Researcher: The target is a bacterial antibiotic biosynthesis monooxygenase: MTIVVSVKYVLKPGKRDELLSFVMDNVKNTRKENGNLAYSHYPSLENEQEMFVFEMWETLKDLENHINMPHYVAFDDRRKPLLESYEAQVYEATLCRSTNKAPRAN

The starting nanobody is: EVQLVESGGGLVQPGRSLTLSCAASGFTVPDNTMGWYRQAPGKQRELVAAIYGESLYYADSVKGRFTISRDNAKNSIYLQMNSLRPEDTALYYCARVVVLYFGLNAVWGQGTQVTVSS

Computed backbone of the complex, before any changes:
């Protein structure tokens, strides 16, 4: 069983560039955490104020440790004044299928 | 019953050093994310340094000058502040930091004033 996290947050108007200026420190450090399998923030192409986050963790405990990590605390502290809304869903997930396709050489 | 008591602030000249101390009671420091925040007059409170387990964070403005540490036996954290600058002048708070959905949820001390001026 894997922990999957889906986050959507909406920034105040004009705040995306400010958010992006400090988001990568959090992303890089989160990927080094024990039990992190995936972590990225994705700006929406449709709404300049909207950000999506996809996360995967080996266990719920690993996710709980993440929210206590100093780099996440620092990131969240800087993000909060820029937010209009935030929502997250946490799932226990079982992989049904995996498909890999490498680019063809020709 | 949860208390954080800061000490070690004072008036110092630029380039000098200070060590801030924070004694905690009512909870175990090593099991929690602990931080030092500062608030200068007319500015928002900002996170300066934090510690959780072996993991550390420093704000860019203090990297290389400030060091956070923990003494588990004394249930305390410290902030060693070297090469102090006038812009470091602020009220410094020790905090137990909790990240929840509904905003900043920290237990704060009373603060200790650091003033850097010639």
């Amino acid at each position: 069983m894997t922990i999957v996290v889906s986050v959507k947050y909406v920034l105040k108007p004009g705040k995306r560039d400010e958010l992006l200026s400090f988001v990568m420190d959090n992303v890089k450090n989160t990927r080094k955490e024990n039990g992190n399998l995936a972590y990225s923030h994705y700006p929406s192409l449709e709404n300049e104020q909207e950000m999506f986050v996809f996360e995967m963790w080996e266990t719920l405990k690993d996710l709980e440790n993440h929210i206590n990590m100093p780099h996440y605390v620092a990131f969240d502290d800087r993000r909060k004044p820029l937010l209009e809304s935030y929502e997250a869903q946490v799932y226990e997930a079982t992989l049904c299928r995996s498909t890999n396709k490498a680019p063809r050489a020709n | 019953e949860v208390q954080l008591v800061e000490s070690g602030g004072g008036l110092v000249q630029p380039g000098r050093s200070l060590t801030l101390s924070c004694a905690a009671s009512g909870f175990t420091v090593p099991d929690n994310t602990m931080g030092w925040y500062r608030q200068a007059p007319g500015k928002q409170r900002e996170l300066v340094a934090a510690i959780y387990g072996e993991s550390l964070y420093y704000a860019d403005s203090v990297k290389g000058r400030f060091t956070i540490s923990r003494d588990n036996a004394k249930n305390s954290i410290y902030l060693q502040m070297n090469s102090l600058r006038p812009e470091d002048t602020a009220l410094y708070y020790c905090a137990r930091v909790v990240v929840l959905y509904f905003g900043l949820n920290a237990v704060w001390g009373q603060g200790t004033q650091v003033t850097v001026s010639s």

Modeller: All structures and binding outcomes here are computed predictions, not measurements.

Researcher: The first trial is A50L in the binder's CDR2, numbering each chain sequentially. A50 only grazes target P70. Is the mutation likely to hurt the interaction?

Modeller: No, it is predicted to help, and the variant becomes the incumbent, the design to beat. L50 rests against target P70 and V73, so the longer hydrophobic side chain probably fills space that alanine leaves empty.

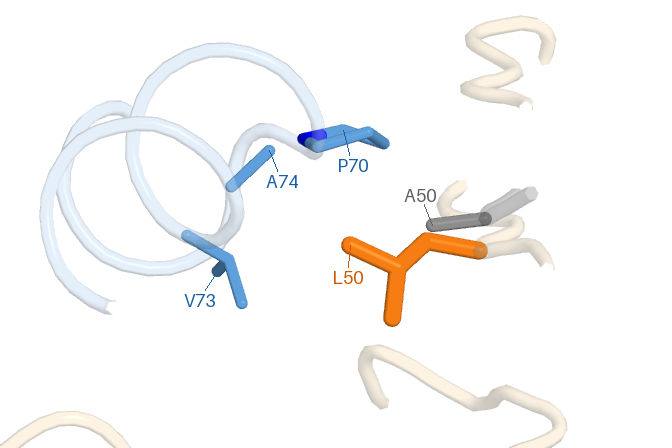
A50L beside target P70, V73 and A74, with the old side chain gray, the new one orange and target residues blue. Each close-up shows one of several predicted models, with close polar atoms joined by dashes; the text counts only contacts that most of the models share.

Researcher: In CDR3, V99 lies against target Y72 and V73. Is V99A predicted to improve on the incumbent?

Modeller: No, they are roughly equal, so valine stays. A99 touches only Y72, while binder T33 reaches V73 and the backbones of binder V98 and L100 gain hydrogen bonds to target K80 and D76, respectively. These gains may offset the lost packing.

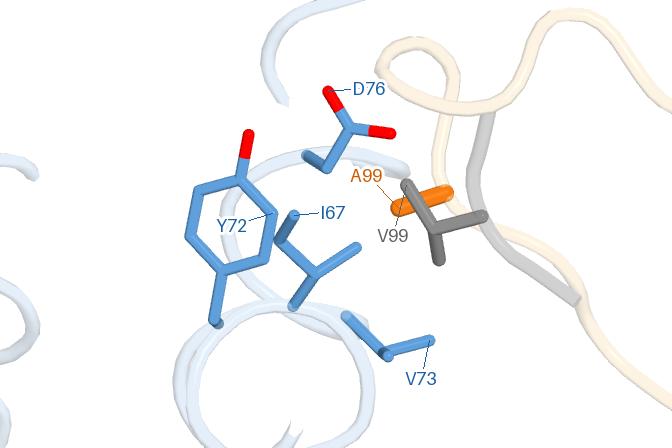
V99A with target I67, Y72, V73 and D76.

Researcher: T33 in CDR1 hydrogen-bonds to target N68, including its backbone. Does T33H gain or lose affinity?

Modeller: It loses a great deal of predicted affinity and is dropped. No reliable binding pose emerges. The bulky ring may be unable to fit where threonine's short hydroxyl reaches N68.

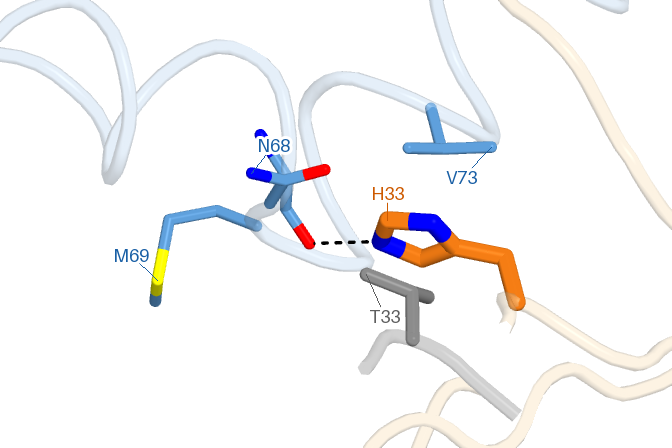
T33H with target N68, M69 and V73.

Researcher: Neither N105 nor A106 in CDR3 contacts the target consistently. What happens to binding with N105E/A106N?

Modeller: Predicted binding improves, and both mutations are kept. E105 has no steady partner, and N106 just brushes target K80. Binder T33 gains packing against target V73 and the binder L100 backbone bonds to target D76, while binder Y101 leaves target Y86. These contacts don't clearly explain the gain, and neither mutation can be credited alone.

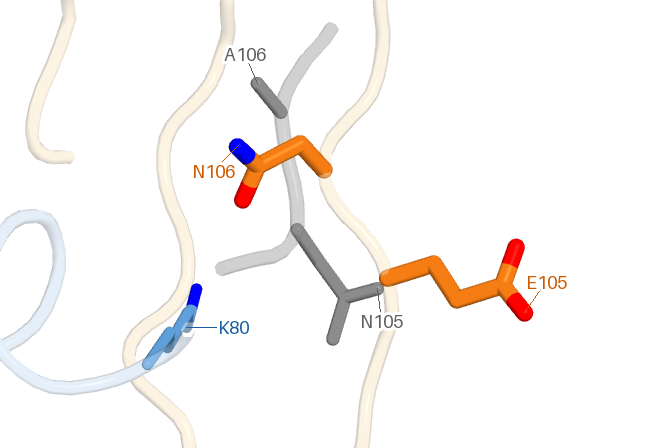
N105E/A106N with target K80.

Researcher: Binder L50 now sits against target P70, V73 and A74. Is L50W an improvement or a regression?

Modeller: A large predicted regression, so leucine stays. The variant cannot be placed on the target with confidence. Tryptophan is probably too big for the space against this helix.

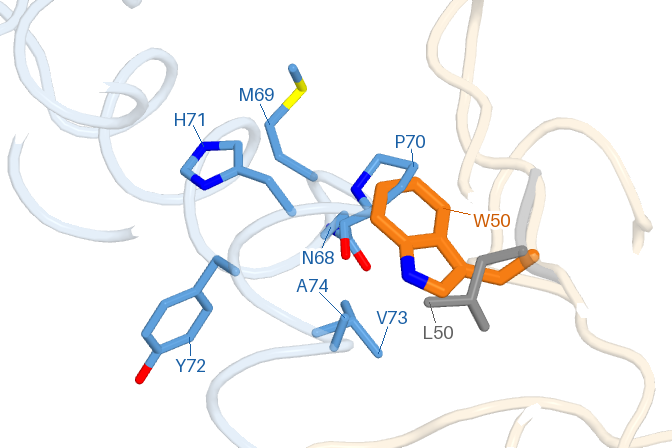
L50W laid onto the earlier design's pose, with target residues including P70, V73 and A74.

Researcher: Binder Y52 hydrogen-bonds to target N65 and covers N68, M69 and P70, while binder V99 touches target I67, Y72, V73 and D76. Is Y52T/V99L likely to hurt?

Modeller: Yes, it is predicted to hurt badly, and the pair is discarded. There is no dependable pose to inspect. Removing the aromatic ring, crowding position 99, or both could be responsible.

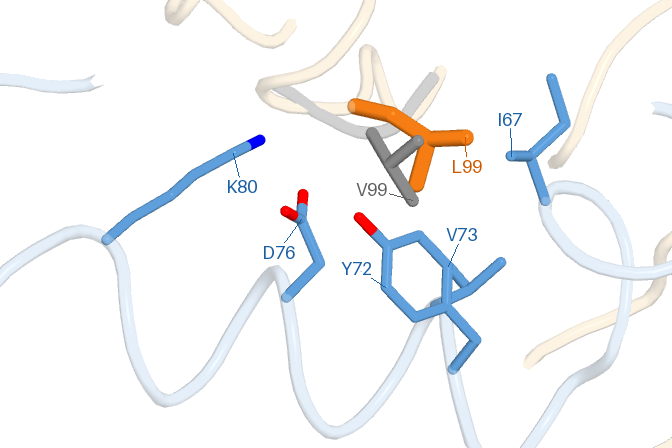
V99L with target I67, Y72, V73 and D76.

Researcher: Binder V99 still has those contacts, and its neighbor L100 touches target Y86 and bonds through its backbone to target D76. Is V99A/L100I predicted to be an improvement?

Modeller: Yes, and it becomes the incumbent. A99 touches only Y72, while I100 keeps both of leucine's interactions and also packs against D76. Branching nearer the backbone may suit that surface. V99A alone was neutral in an earlier background, which suggests that isoleucine or the combination matters.

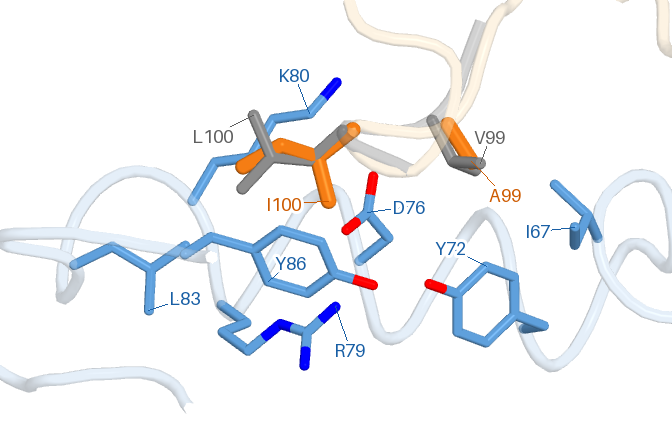
V99A/L100I with target residues including Y72, D76 and Y86.

Researcher: Y57 in CDR2 leans on target P70 and A74. Does Y57M gain or lose affinity?

Modeller: Neither; predicted affinity is conserved, and tyrosine stays. Methionine reaches the same two residues, although binder T33 loses a hydrogen bond to target N68. A long nonpolar side chain can apparently stand in for the ring.

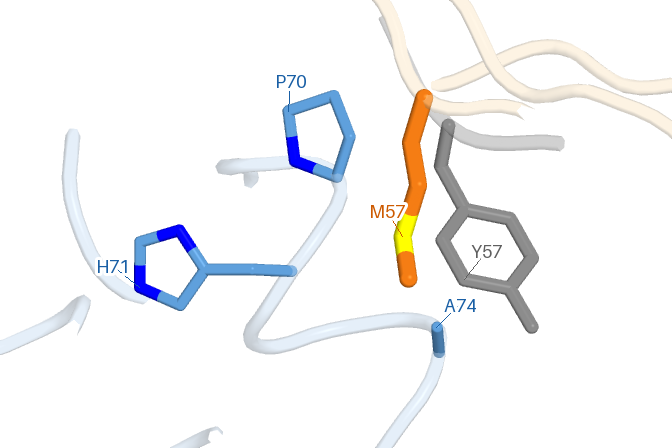
Y57M with target P70, H71 and A74.

Researcher: Binder T33 bonds to target N68 and touches V73, and the binder V98 backbone bonds to target K80. What happens with T33E/V98D?

Modeller: Predicted binding deteriorates sharply, so neither mutation is kept. No convincing pose forms. Burying a carboxylate without a suitable partner is costly, which might be the trouble at either position.

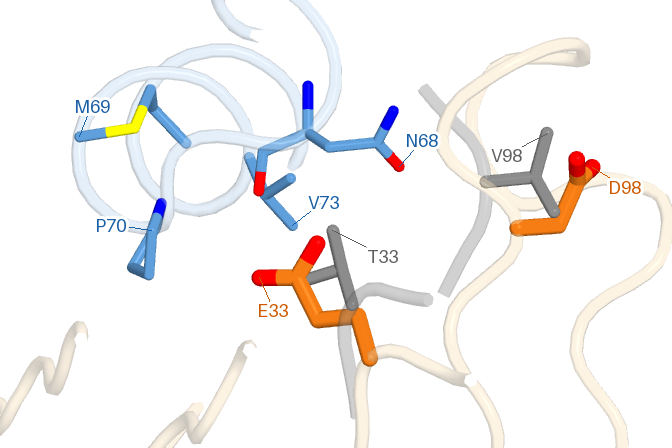
T33E/V98D with target N68, M69, P70 and V73.

Researcher: Y101 in CDR3 contacts target I67, A88 and V90. Is Y101N an improvement or a regression?

Modeller: Neither; it is predicted to perform on par, and the incumbent stands. N101 has no lasting contact, and the pose shifts. Binder A99 trades target Y72 for I67, and binder L104 settles on target Y72 and V73, while binder T33 loses V73 and a hydrogen bond to target N68. The new packing may compensate for the missing ring.

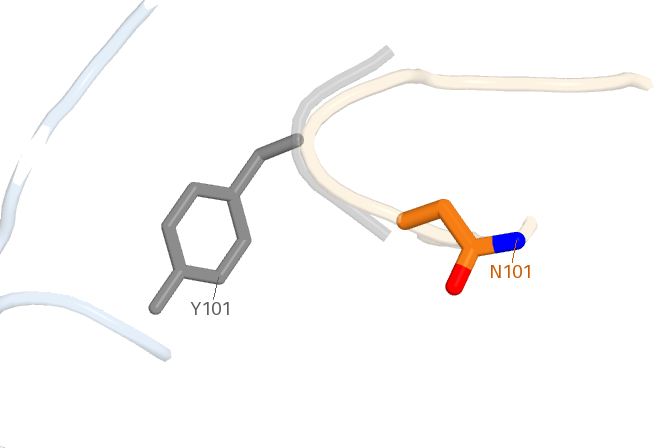
Y101N, with the old binder laid onto the new pose and no target residue near enough to draw.

Researcher: Also in CDR3, V97 touches target V73, and F102 touches target I67. Is V97W/F102S likely to hurt?

Modeller: Yes, predicted binding is weaker, and the pair is dropped. W97 reaches target V73 and K80, and binder Y37 meets target D77, but S102 makes no steady contact. Losing hydrophobic cover on I67 may outweigh those gains, or tryptophan may fit awkwardly.

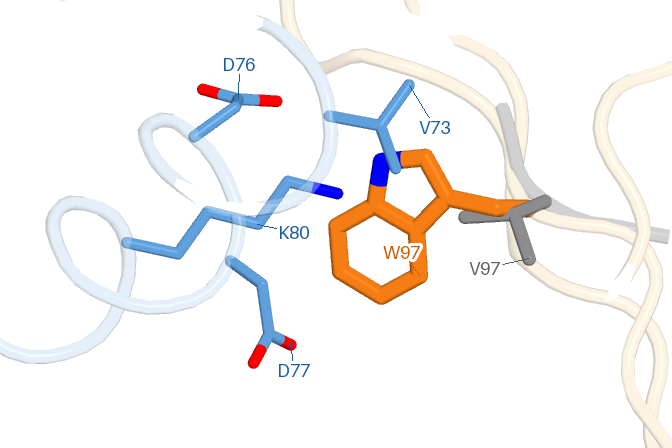
V97W with target V73, D76, D77 and K80.

Researcher: L56 in CDR2 only skims target P70. Does L56V gain or lose affinity?

Modeller: It gains predicted affinity and becomes the incumbent. V56 also only skims P70. Framework residue Y37 gains contact with target D77, while binder T33 and Y52 lose hydrogen bonds to target N68 and N65, respectively. The contacts offer no clear explanation, so the effect may be indirect, through the shape of CDR2.

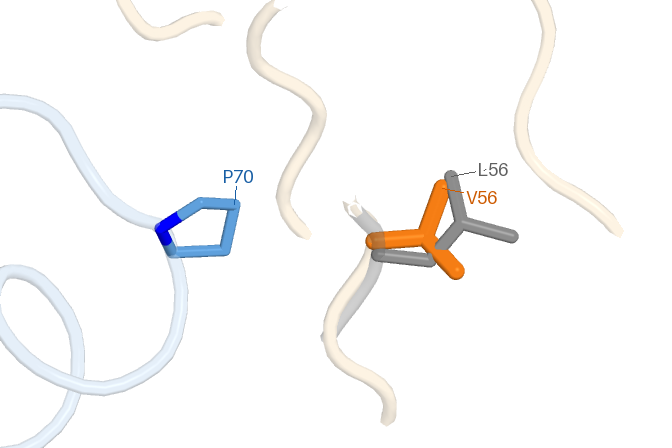
L56V with target P70.

Researcher: Binder Y52 still covers target N68, M69 and P70. What happens with Y52T alone?

Modeller: Predicted binding falls steeply, so tyrosine stays. T52 touches N68 and P70 and even hydrogen-bonds to the N68 backbone, but it misses M69, and binder A99 loses target Y72. The added bond seems a poor substitute for a broad aromatic face.

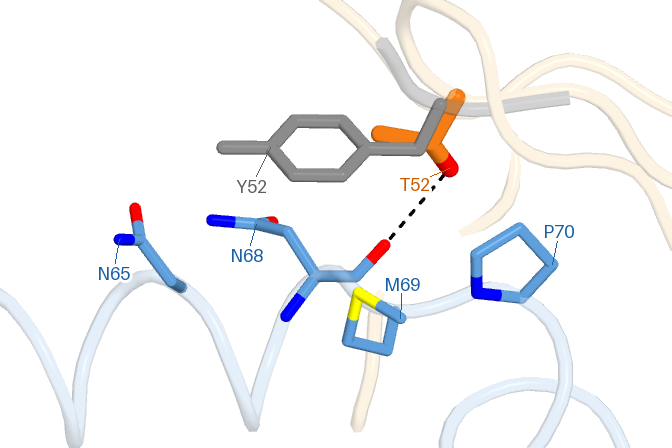
Y52T with target N65, N68, M69 and P70.

Researcher: With binder Y52 on that same patch and binder F102 on target I67, is Y52F/F102L predicted to be an improvement?

Modeller: No, it is roughly equal, and the incumbent is unchanged. Both replacements preserve the old contacts, and binder T33 regains a hydrogen bond to target N68. This suggests that position 52 needs its ring more than its hydroxyl, and that 102 accepts another sizable hydrophobic residue.

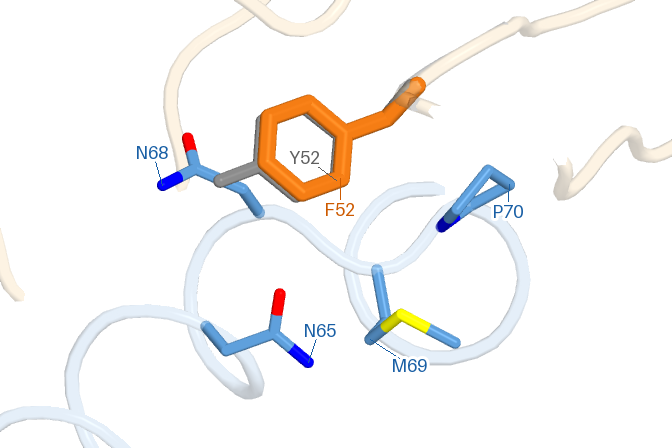
Y52F with target N65, N68, M69 and P70.

Researcher: Binder L50 contacts target P70, V73 and A74, next to binder Y52 on N68, M69 and P70. Is L50I/Y52K an improvement or a regression?

Modeller: A severe predicted regression, and it is set aside. I50 retains leucine's partners, whereas K52 retains only P70. That points toward the flexible, charged lysine, though the trial doesn't separate the two mutations.

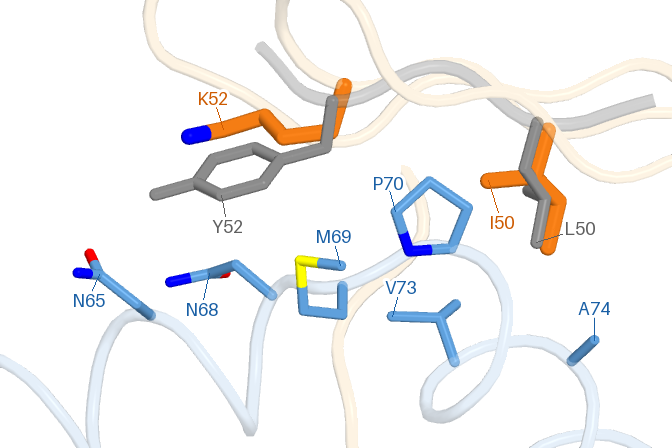
L50I/Y52K with target N68, M69, P70, V73 and A74.

Researcher: Binder I51 hardly reaches target P70, while binder Y57 rests on P70 and A74. Is I51M/Y57I likely to hurt?

Modeller: Yes, it is expected to weaken binding, so neither is kept. M51 remains marginal, I57 touches only P70, and framework residue L47 also loses target A74. Isoleucine may lack the reach of tyrosine or methionine at 57, although M51 could contribute.

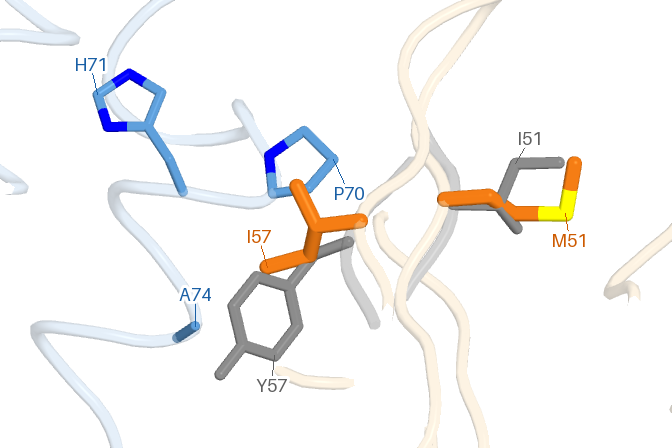
I51M/Y57I with target P70, H71 and A74.

Researcher: Y52D/F102Y changes the binder rings lying on target N68, M69 and P70 and on target I67, respectively. Does it gain or lose affinity?

Modeller: It loses heavily in the predictions and is discarded. No trustworthy pose results. A small, charged aspartate plausibly fails to replace the ring at 52, consistent with Y52T, but Y102 may share the blame.

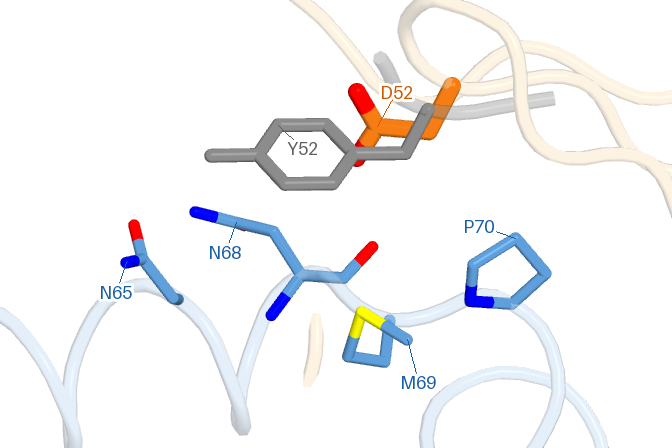
Y52D with target N65, N68, M69 and P70.

Researcher: Binder A99 now nestles against target Y72 and D76. What happens with A99I?

Modeller: Predicted binding deteriorates greatly, so alanine stays. I99 adds target V73, and binder Y52 regains its bond to target N65. However, binder Y37 loses its hydrogen bond and packing with target D77, and the binder V98 backbone loses its bond to target K80. The extra bulk probably pushes neighboring contacts apart.

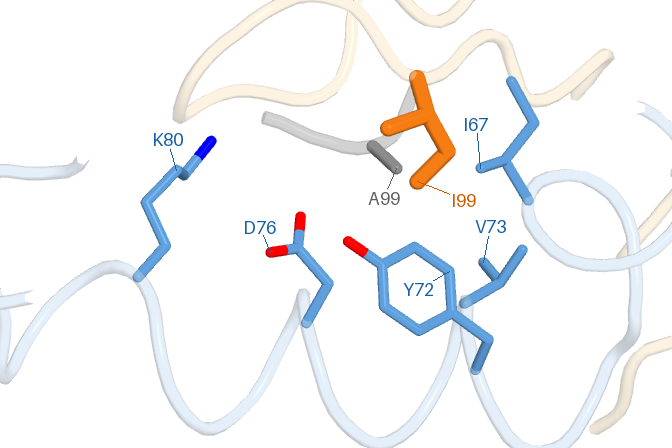
A99I with target Y72, V73, D76 and K80.

Researcher: Binder L50 remains against target P70, V73 and A74. Is L50Y an improvement or a regression?

Modeller: A major predicted regression, and leucine is retained. The pose is too uncertain to read. As with tryptophan, a large rigid ring probably overfills the space.

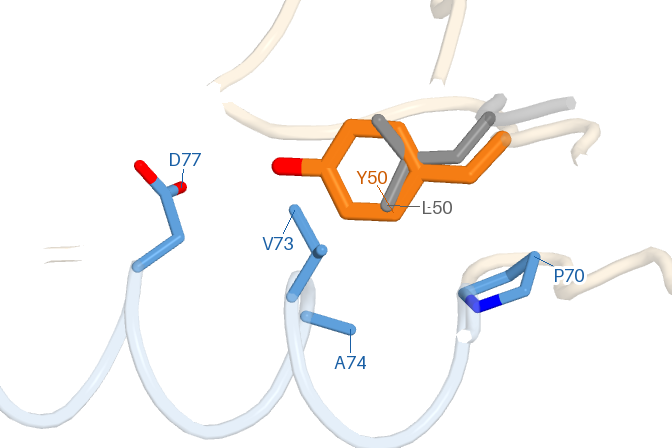
L50Y with target P70, V73, A74 and D77.

Researcher: Which design is best overall?

Modeller: The incumbent carrying A50L/L56V/V99A/L100I/N105E/A106N, which has a confidently modelled interface and is predicted to bind far better than the start. Its sequence is: EVQLVESGGGLVQPGRSLTLSCAASGFTVPDNTMGWYRQAPGKQRELVALIYGESVYYADSVKGRFTISRDNAKNSIYLQMNSLRPEDTALYYCARVVAIYFGLENVWGQGTQVTVSS

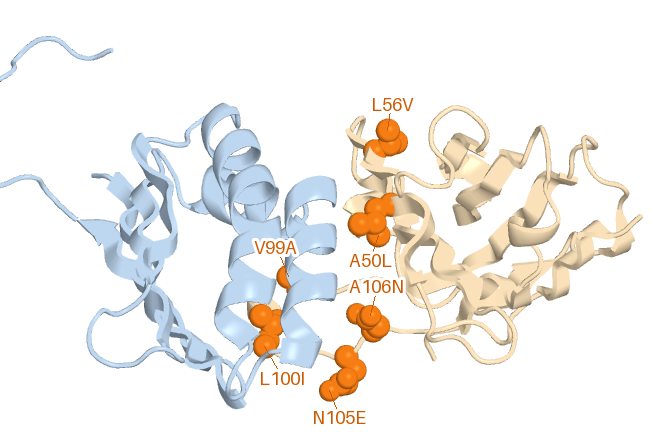
The final complex, with the target pale blue, the binder pale orange and side chains that differ from the start as orange spheres.

Researcher: What does this target want from a binder?

Modeller: The predictions favor closely fitted hydrophobic packing around target P70, V73 and A74. In the binder, that means a medium aliphatic residue such as leucine at 50, an aromatic ring at 52 spanning target N68 to P70, and a side chain with reach, tyrosine or methionine, at 57. Binder L47 and V97 complete that patch.

Around it, they favor threonine at binder position 33 for the target N68 backbone, binder Y37 bonding to target D77, and backbone hydrogen bonds from binder 98 and 100 to target K80 and D76. Alanine at 99 paired with isoleucine at 100 suits this arrangement. Binder Y101 and F102 cover target I67 but seem more replaceable. V56 and the E105/N106 pair are also favored in the binder despite little direct contact.

The predictions argue against large rings at binder position 50, losing the ring at 52, histidine at 33 and isoleucine's bulk at 99. Acidic residues introduced together at 33 and 98 also fare badly. A side chain that adds a contact is not favored for that alone, since it can cost its neighbors theirs.